User: The target is a response regulatory domain-containing protein from the Telluria group.

Target sequence: MNQINARVLLVDDNKDAVDMVSQFLFIQRIDRRVAYNGASAVALLAEWPADIVLLDIEMPGMDGYETAIAMHALPRCAELPIVAWTGWDDPGSREAMARAHMVSRLTKPVAMAELLAMVSRFSSGDPTR

Starting nanobody, numbered sequentially along the chain: QVQLQESGGGLVQPGGSLRLSCAASGFTIFDYNMRWYRQAPGEEREFVAFIRRRIDSKNYADSVKGRFTISRDNGKNTLYLQMNSLKPEDTAVYFCVAIDSSGKRSWGQGTQVTVSS

Folding the sequences together gives this model.
Amino acid sequence: MNQINARVLLVDDNKDAVDMVSQFLFIQRIDRRVAYNGASAVALLAEWPADIVLLDIEMPGMDGYETAIAMHALPRCAELPIVAWTGWDDPGSREAMARAHMVSRLTKPVAMAELLAMVSRFSSGDPTR
Amino acid sequence: QVQLQESGGGLVQPGGSLRLSCAASGFTIFDYNMRWYRQAPGEEREFVAFIRRRIDSKNYADSVKGRFTISRDNGKNTLYLQMNSLKPEDTAVYFCVAIDSSGKRSWGQGTQVTVSS
Repeated sequence: MNQINARVLLVDDNKDAVDMVSQFLFIQRIDRRVAYNGASAVALLAEWPADIVLLDIEMPGMDGYETAIAMHALPRCAELPIVAWTGWDDPGSREAMARAHMVSRLTKPVAMAELLAMVSRFSSGDPTR
Repeated sequence: QVQLQESGGGLVQPGGSLRLSCAASGFTIFDYNMRWYRQAPGEEREFVAFIRRRIDSKNYADSVKGRFTISRDNGKNTLYLQMNSLKPEDTAVYFCVAIDSSGKRSWGQGTQVTVSS
């Protein structure tokens, strides 16, 4: 049995796709919230301390690299795990993810087992949450 | 070398239409995230429209939804912005932008759109 005690923030402008992932996490008893753009994601994170962020790179307006940098600038978020949610894997994207301090990458479309493994890897480990 | 050249701007009356073009060279437009931005005198650049690389996923600023349509012709390596029901507040220089995997933006020189009676 997998007990994942983590708060997961999902950020993606594709509402149907991200809402499906959110519902999957809900069924798995994982606390989560959704933002559909970078600006609202940063605002939400300031009020709701996530343990991990899954963040789409290719968003309109504020992109995922810009969003990750803004999130890490928030109080107590400098070491917050942010996982890139993208199909890119070239050297340029890897360098940009490094500059934005993103800890890992999930390929789109995401396999739900891979998603759970990533969330588990970066969970807080606090059983009371 | 990435190069972008906008065209199709001009003077139009309120309620009118224009189609902007952005001819791209030095890269394949299909493989890049493409955007239109605009800038009115004395204002910051404002996001207008986005089309995602490799798929037909589009997004618009609220101020232009339902009036503007972004598209591309991969055979001509050209990005378009169809602008209908134009309003005086749409007056601006319009820029096309190519965004690579690192988030680096390559800007065109811009084309002026003026909506005035």

Model: All structures and binding changes here are computed by a model that judges predicted interfaces, and none is measured.

User: What happens with F50L in the nanobody's CDR2 together with D100Y in its CDR3?

Model: The model cannot place the starting nanobody reliably on the target, so neither F50 nor D100 has a known partner. The pair gives a predicted loss, and the start remains the running best. The mutant's placement is also uncertain, leaving no contacts to explain the result.

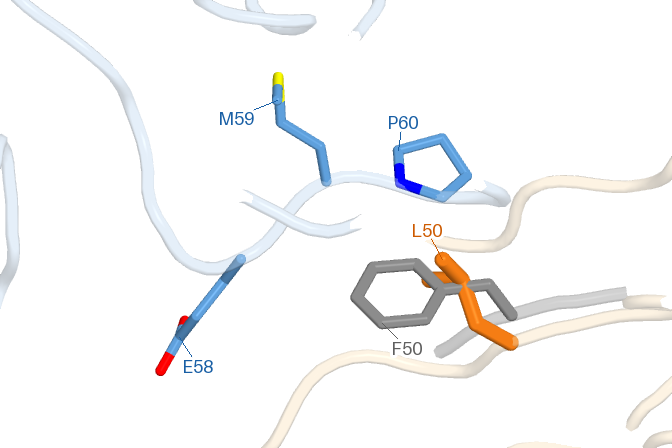
F50L is shown near target E58, M59 and P60, with the old side chain gray, the new one orange and target residues blue. Each close-up shows one of several predicted models, with close polar atoms joined by dashes; the description keeps to bonds found in a majority of the models.

User: What about R35Y in CDR1 with G103L in CDR3?

Model: Neither original residue has a dependable contact. The predicted effect is negative. This mutant trades a positive charge for an aromatic ring and adds bulk at a flexible glycine, but with no settled pose, neither change can be singled out.

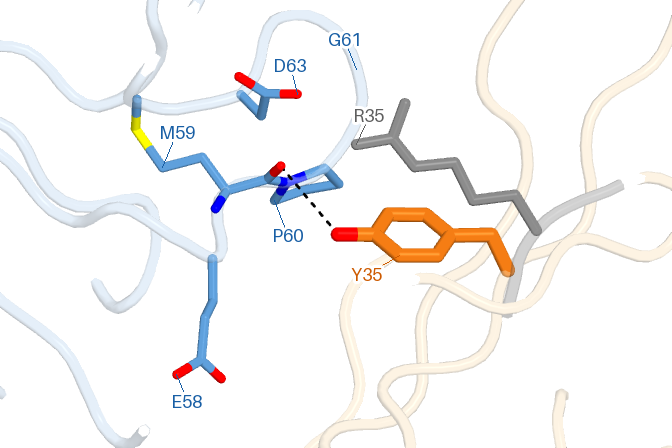
R35Y appears with target E58, M59, P60, G61 and D63.

User: How does F50M fare alone?

Model: It replaces a rigid ring, whose partners are unknown, with a flexible hydrophobic chain. The mutant is less likely to bind, by the model. M50 cannot be located reliably against the target, so the cause is unclear.

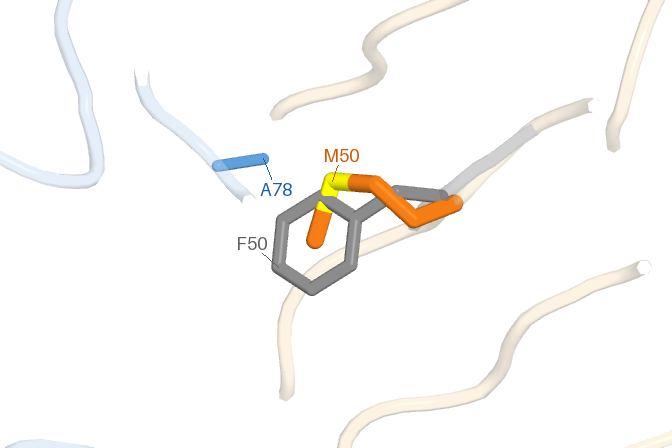
F50M is drawn with target A78, with the old binder laid onto the new pose.

User: And I29L, in CDR1?

Model: I29 has no established contact. The mutation is predicted to be harmless but brings no gain, so the start stays the running best. The pose is still unresolved. Leucine and isoleucine match in size and are both hydrophobic, which may be why so little changes.

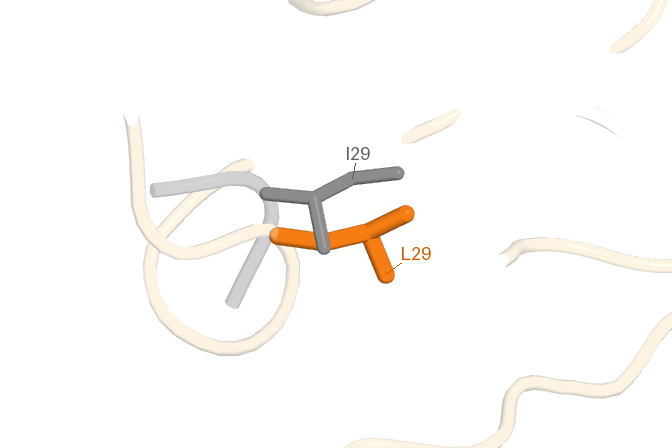
I29L is shown with no target residue close enough to draw.

User: Suppose CDR1 gains an arginine through N33R while CDR2 loses one through R53G.

Model: What N33 and R53 touch in the start is uncertain. Together the mutations are predicted to be harmful. Net charge is preserved, so the location of the charge or the shape of the loops may matter, though no trustworthy pose supports either idea.

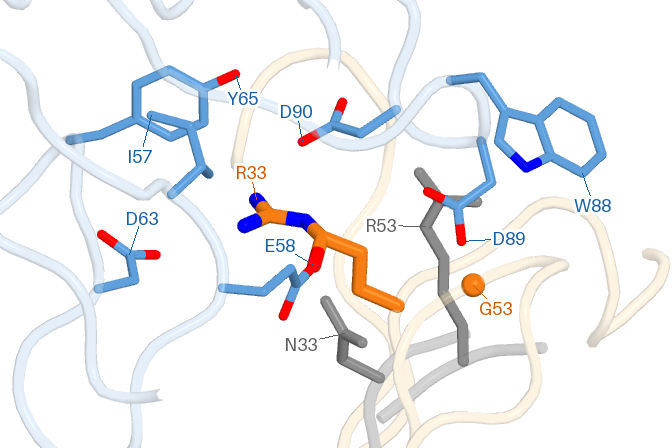
N33R and R53G appear with target residues including E58, D63, W88 and D90.

User: What does F50L do without D100Y?

Model: F50, still without an assigned partner, becomes a smaller, branched hydrophobic residue. The result is a predicted loss. No reliable contacts emerge to say why, but the leucine evidently needs no help from D100Y to set the starting design back.

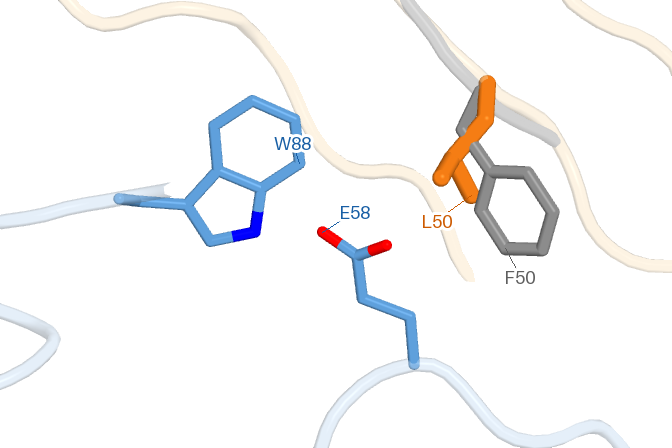
F50L is drawn with target E58 and W88, with the old binder laid onto the new pose.

User: How about R52W in CDR2 with G103Q in CDR3?

Model: The start offers no firm contacts for R52 or G103. By the model, this mutant is less likely to bind. Tryptophan cannot form the salt bridges that arginine can, and glutamine allows less backbone freedom than glycine, but the uncertain docking leaves both explanations open.

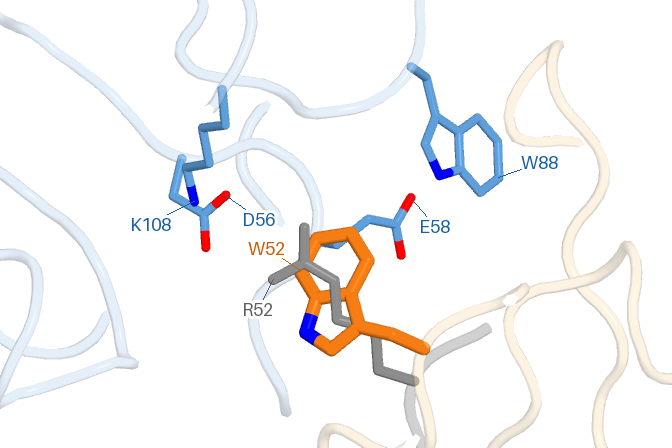
R52W is shown with target D56, E58, W88 and K108.

User: What if CDR1 takes two aromatic rings, N33F and R35F?

Model: These replace polar side chains with no identified partners. The predicted effect is negative. Phenylalanine needs a fitting nonpolar surface to be useful, and the model finds no convincing arrangement that would show whether either ring has one.

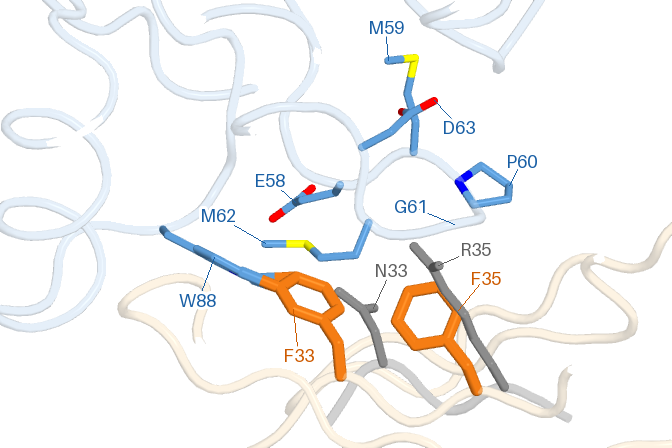
N33F and R35F appear with target residues including E58, P60, D63 and W88.

User: In CDR3, what comes of S101K with S102H?

Model: Neither serine can be tied to a target residue in the start. Enlarging both brings a predicted loss. Crowding is conceivable, as is a poorly placed lysine charge, but the mutant's position is too doubtful to tell.

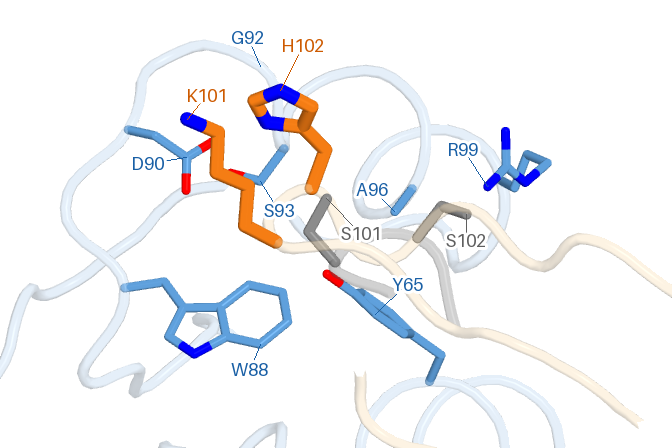
S101K and S102H are drawn with target residues including Y65, W88, D90 and S93.

User: And S101N by itself?

Model: This keeps position 101 polar and neutral, swapping a hydroxyl with unknown partners for a larger amide. It is predicted to be harmful. The pose remains undefined, but both replacements here are bigger than serine, so a preference for a small side chain is plausible.

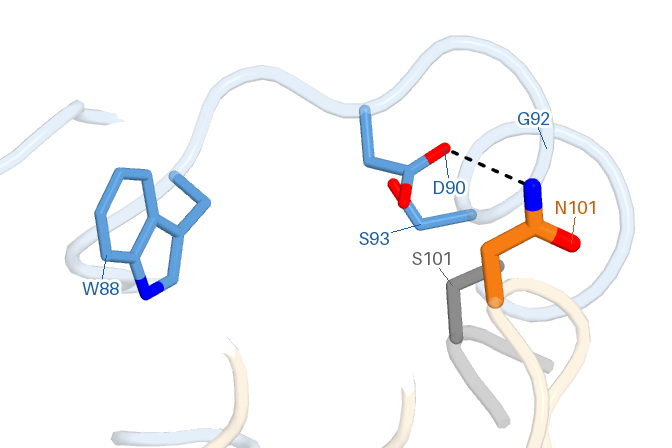
S101N is shown with target W88, D90, G92 and S93.

User: What happens when N33V accompanies F50L?

Model: N33 and F50 both lack dependable contacts. The model predicts a loss for the pair, again without settling on a pose. Since F50L is unfavorable alone, this says little about the valine beyond its failure to rescue the leucine.

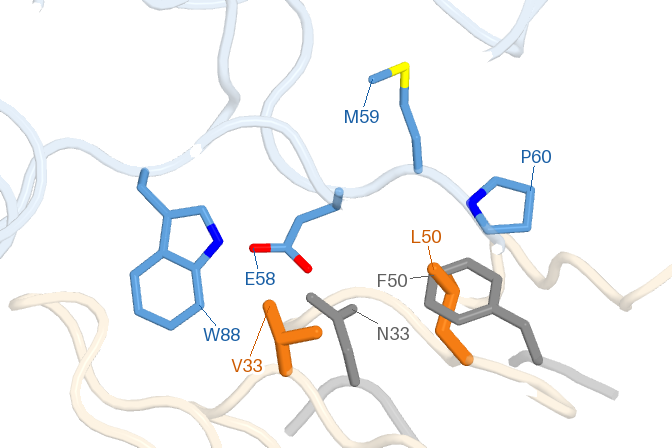
F50L and N33V appear with target E58, M59, P60 and W88.

User: What if G103R and R105G exchange glycine and arginine within CDR3?

Model: The partners of G103 and R105, if any, are unresolved. The exchange makes the nanobody less likely to bind, by the model. It relocates both a charge and a flexible point in the loop, but there are no reliable contacts to account for the result.

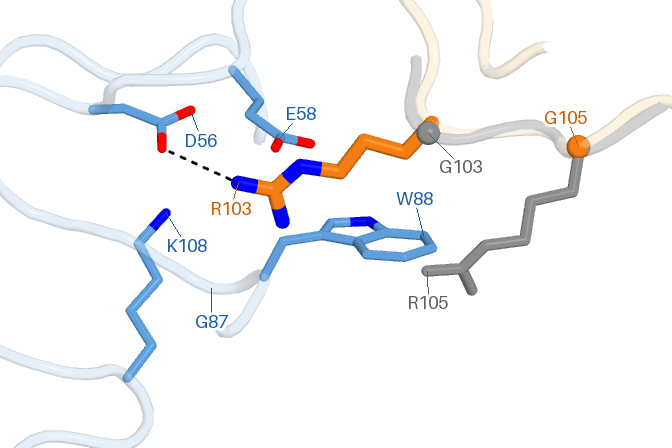
G103R and R105G are drawn with target residues including D56, E58 and W88, with the old binder laid onto the new pose.

User: How does CDR2 respond to R52S with R53G?

Model: Neither arginine has a contact that can be trusted in the start. Removing both is predicted to be harmful. The loop may need their positive charge or their reach, although this is an inference from chemistry, since the mutant has no clear placement.

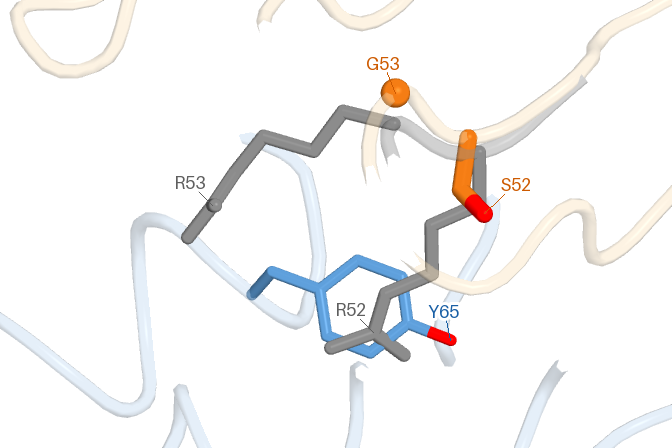
R52S and R53G are shown with target Y65, with the old binder laid onto the new pose.

User: And F50M combined with R53Q?

Model: F50 and R53 have no defined partners. The predicted effect is negative, and the docking stays ambiguous. Glutamine keeps hydrogen bonding while dropping the charge, but F50M already gives a predicted loss alone, so the cost of R53Q is unknown.

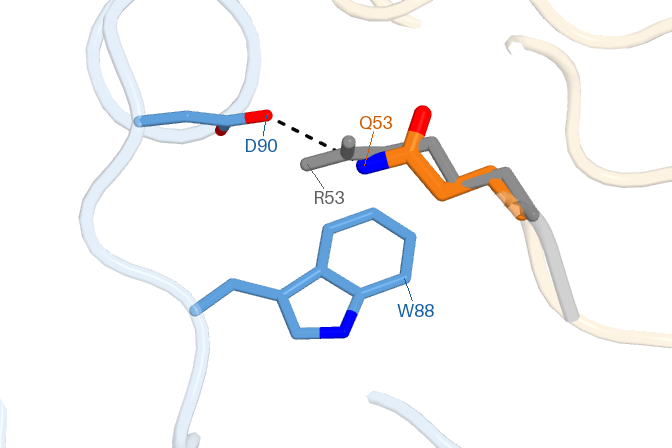
R53Q appears with target W88 and D90.

User: What does R35N do on its own?

Model: It turns a long, charged CDR1 residue with no established contact into a short, neutral one. This is a predicted gain, and the mutant becomes the running best. The model can now place the nanobody, yet N35 makes no consistent contact with the target.

The benefit therefore seems indirect. Perhaps arginine obstructs the approach and asparagine leaves room. That would fit the predicted losses with bulky tyrosine and phenylalanine here, although each came with another mutation.

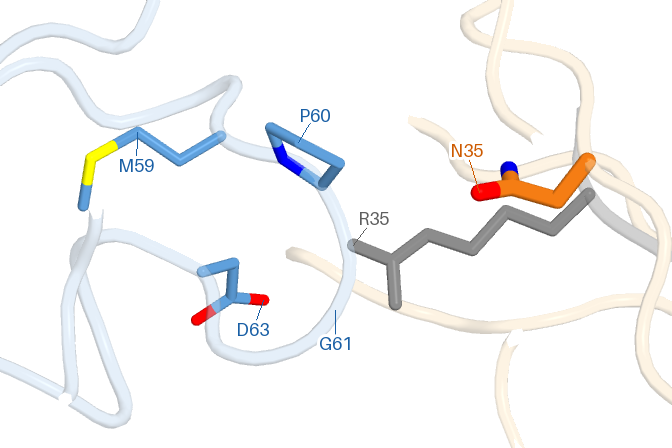
R35N is shown with target M59, P60, G61 and D63.

User: With R35N carried forward, what about N33K?

Model: In the running best, N33 hydrogen-bonds to target E58. The mutation produces a large predicted loss and is dropped. The model can no longer dock the nanobody with any assurance.

Lysine might seem a natural partner for glutamate, but its length probably does not suit the spacing that asparagine fits. Arginine, phenylalanine and valine at this position also appear in unfavorable pairs, which is consistent with a need for a short polar residue without proving it.

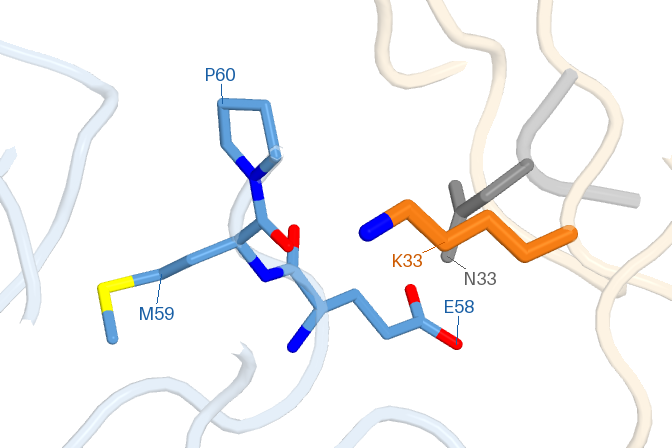
N33K is drawn with target E58, M59 and P60.

User: What happens with R52K and D56G, both in the nanobody's CDR2?

Model: R52 forms a salt bridge with the target's D56 and rests against target E58, but it also lies near the positive charge of target K108. The nanobody's own D56 has no persistent contact. The pair is predicted to be helpful and joins R35N in the running best.

K52 still rests against target E58, while its salt bridge is now with target D13 and the close approach to K108 is gone. Keeping an acidic partner while escaping repulsion is a plausible reason. G56 has no lasting contact either, but it removes a negative charge and may loosen the loop, so the credit cannot be divided.

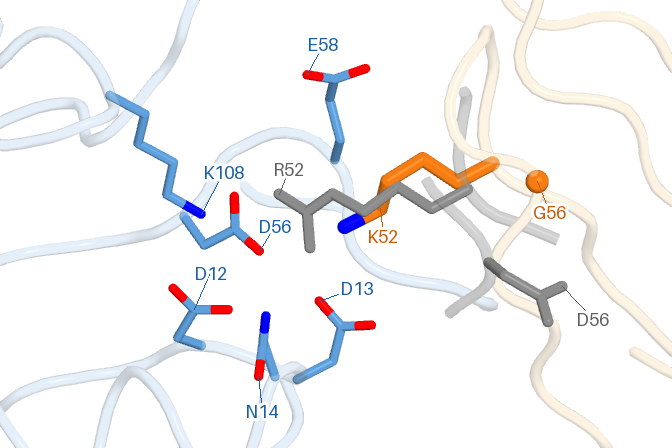
R52K and D56G appear with target D12, D13, N14, D56, E58 and K108.

User: And F30S in CDR1 together with F50M?

Model: F30 has no regular contact with the target, while F50 lies against target P60. This mutant is more likely to bind, by the model, and becomes the running best. S30 likewise makes no steady contact, and M50 keeps the packing on P60. Elsewhere, nanobody N59 gains a hydrogen bond to target D13, and nanobody S101 now packs against target S93.

Those additions suggest a subtle repositioning. F50M alone is unfavorable in the starting design, so either its effect depends on the surrounding mutations or F30S outweighs it. This pair cannot distinguish the two.

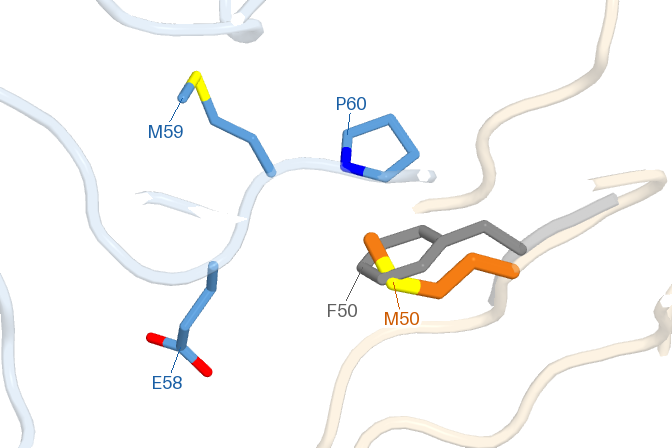
F50M is shown with target E58, M59 and P60.

User: Which design is best overall?

Model: It is the one carrying F30S, R35N, F50M, R52K and D56G. Its predicted gain over the start is large, though the model has only moderate confidence in the interface.

Final sequence: QVQLQESGGGLVQPGGSLRLSCAASGFTISDYNMNWYRQAPGEEREFVAMIKRRIGSKNYADSVKGRFTISRDNGKNTLYLQMNSLKPEDTAVYFCVAIDSSGKRSWGQGTQVTVSS

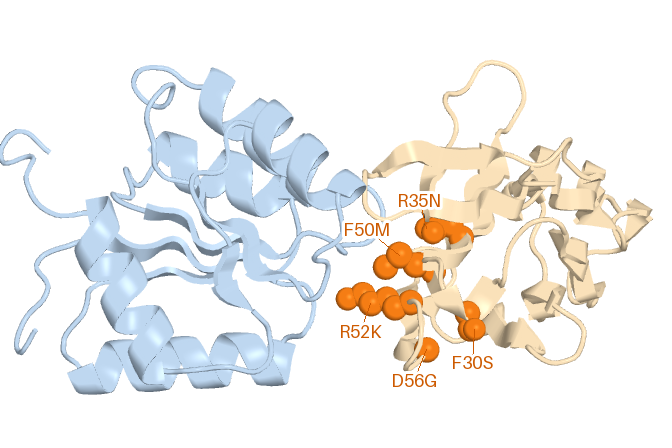
The whole final complex shows the target in pale blue and the binder in pale orange, with side chains that differ from the start as orange spheres.

User: What does this target want from a binder?

Model: The predictions favor well-spaced polar and positive groups facing its acidic loop residues. Target E58 takes a hydrogen bond from nanobody N33 and a salt bridge from R53, while its backbone hydrogen-bonds to K52. Target D13 forms a salt bridge with nanobody K52 and a hydrogen bond with N59.

Beside these, target P60 suits hydrophobic side chains. Nanobody M50 and framework F47 cover it, with N59 also touching it and F47 extending to target G61. Target W88 provides a packing surface for nanobody R53 and S101.

In CDR3, the predictions favor small residues against the target's helices. Nanobody S101 hydrogen-bonds to target D90, bonds through its backbone to target Y65 and touches target S93, while S102 sits against target G92. Nanobody R105 adds a salt bridge to target E66 and a hydrogen bond to the backbone of target G61. Packing by S102 and these R105 contacts rest mainly on the final model, since neither position is mutated alone.

The predictions also favor a short, neutral residue at nanobody position 35. They argue most strongly against lysine at 33, and more tentatively against enlarging S101, stripping the positive charges from 52 and 53, or placing a positive group close to target K108.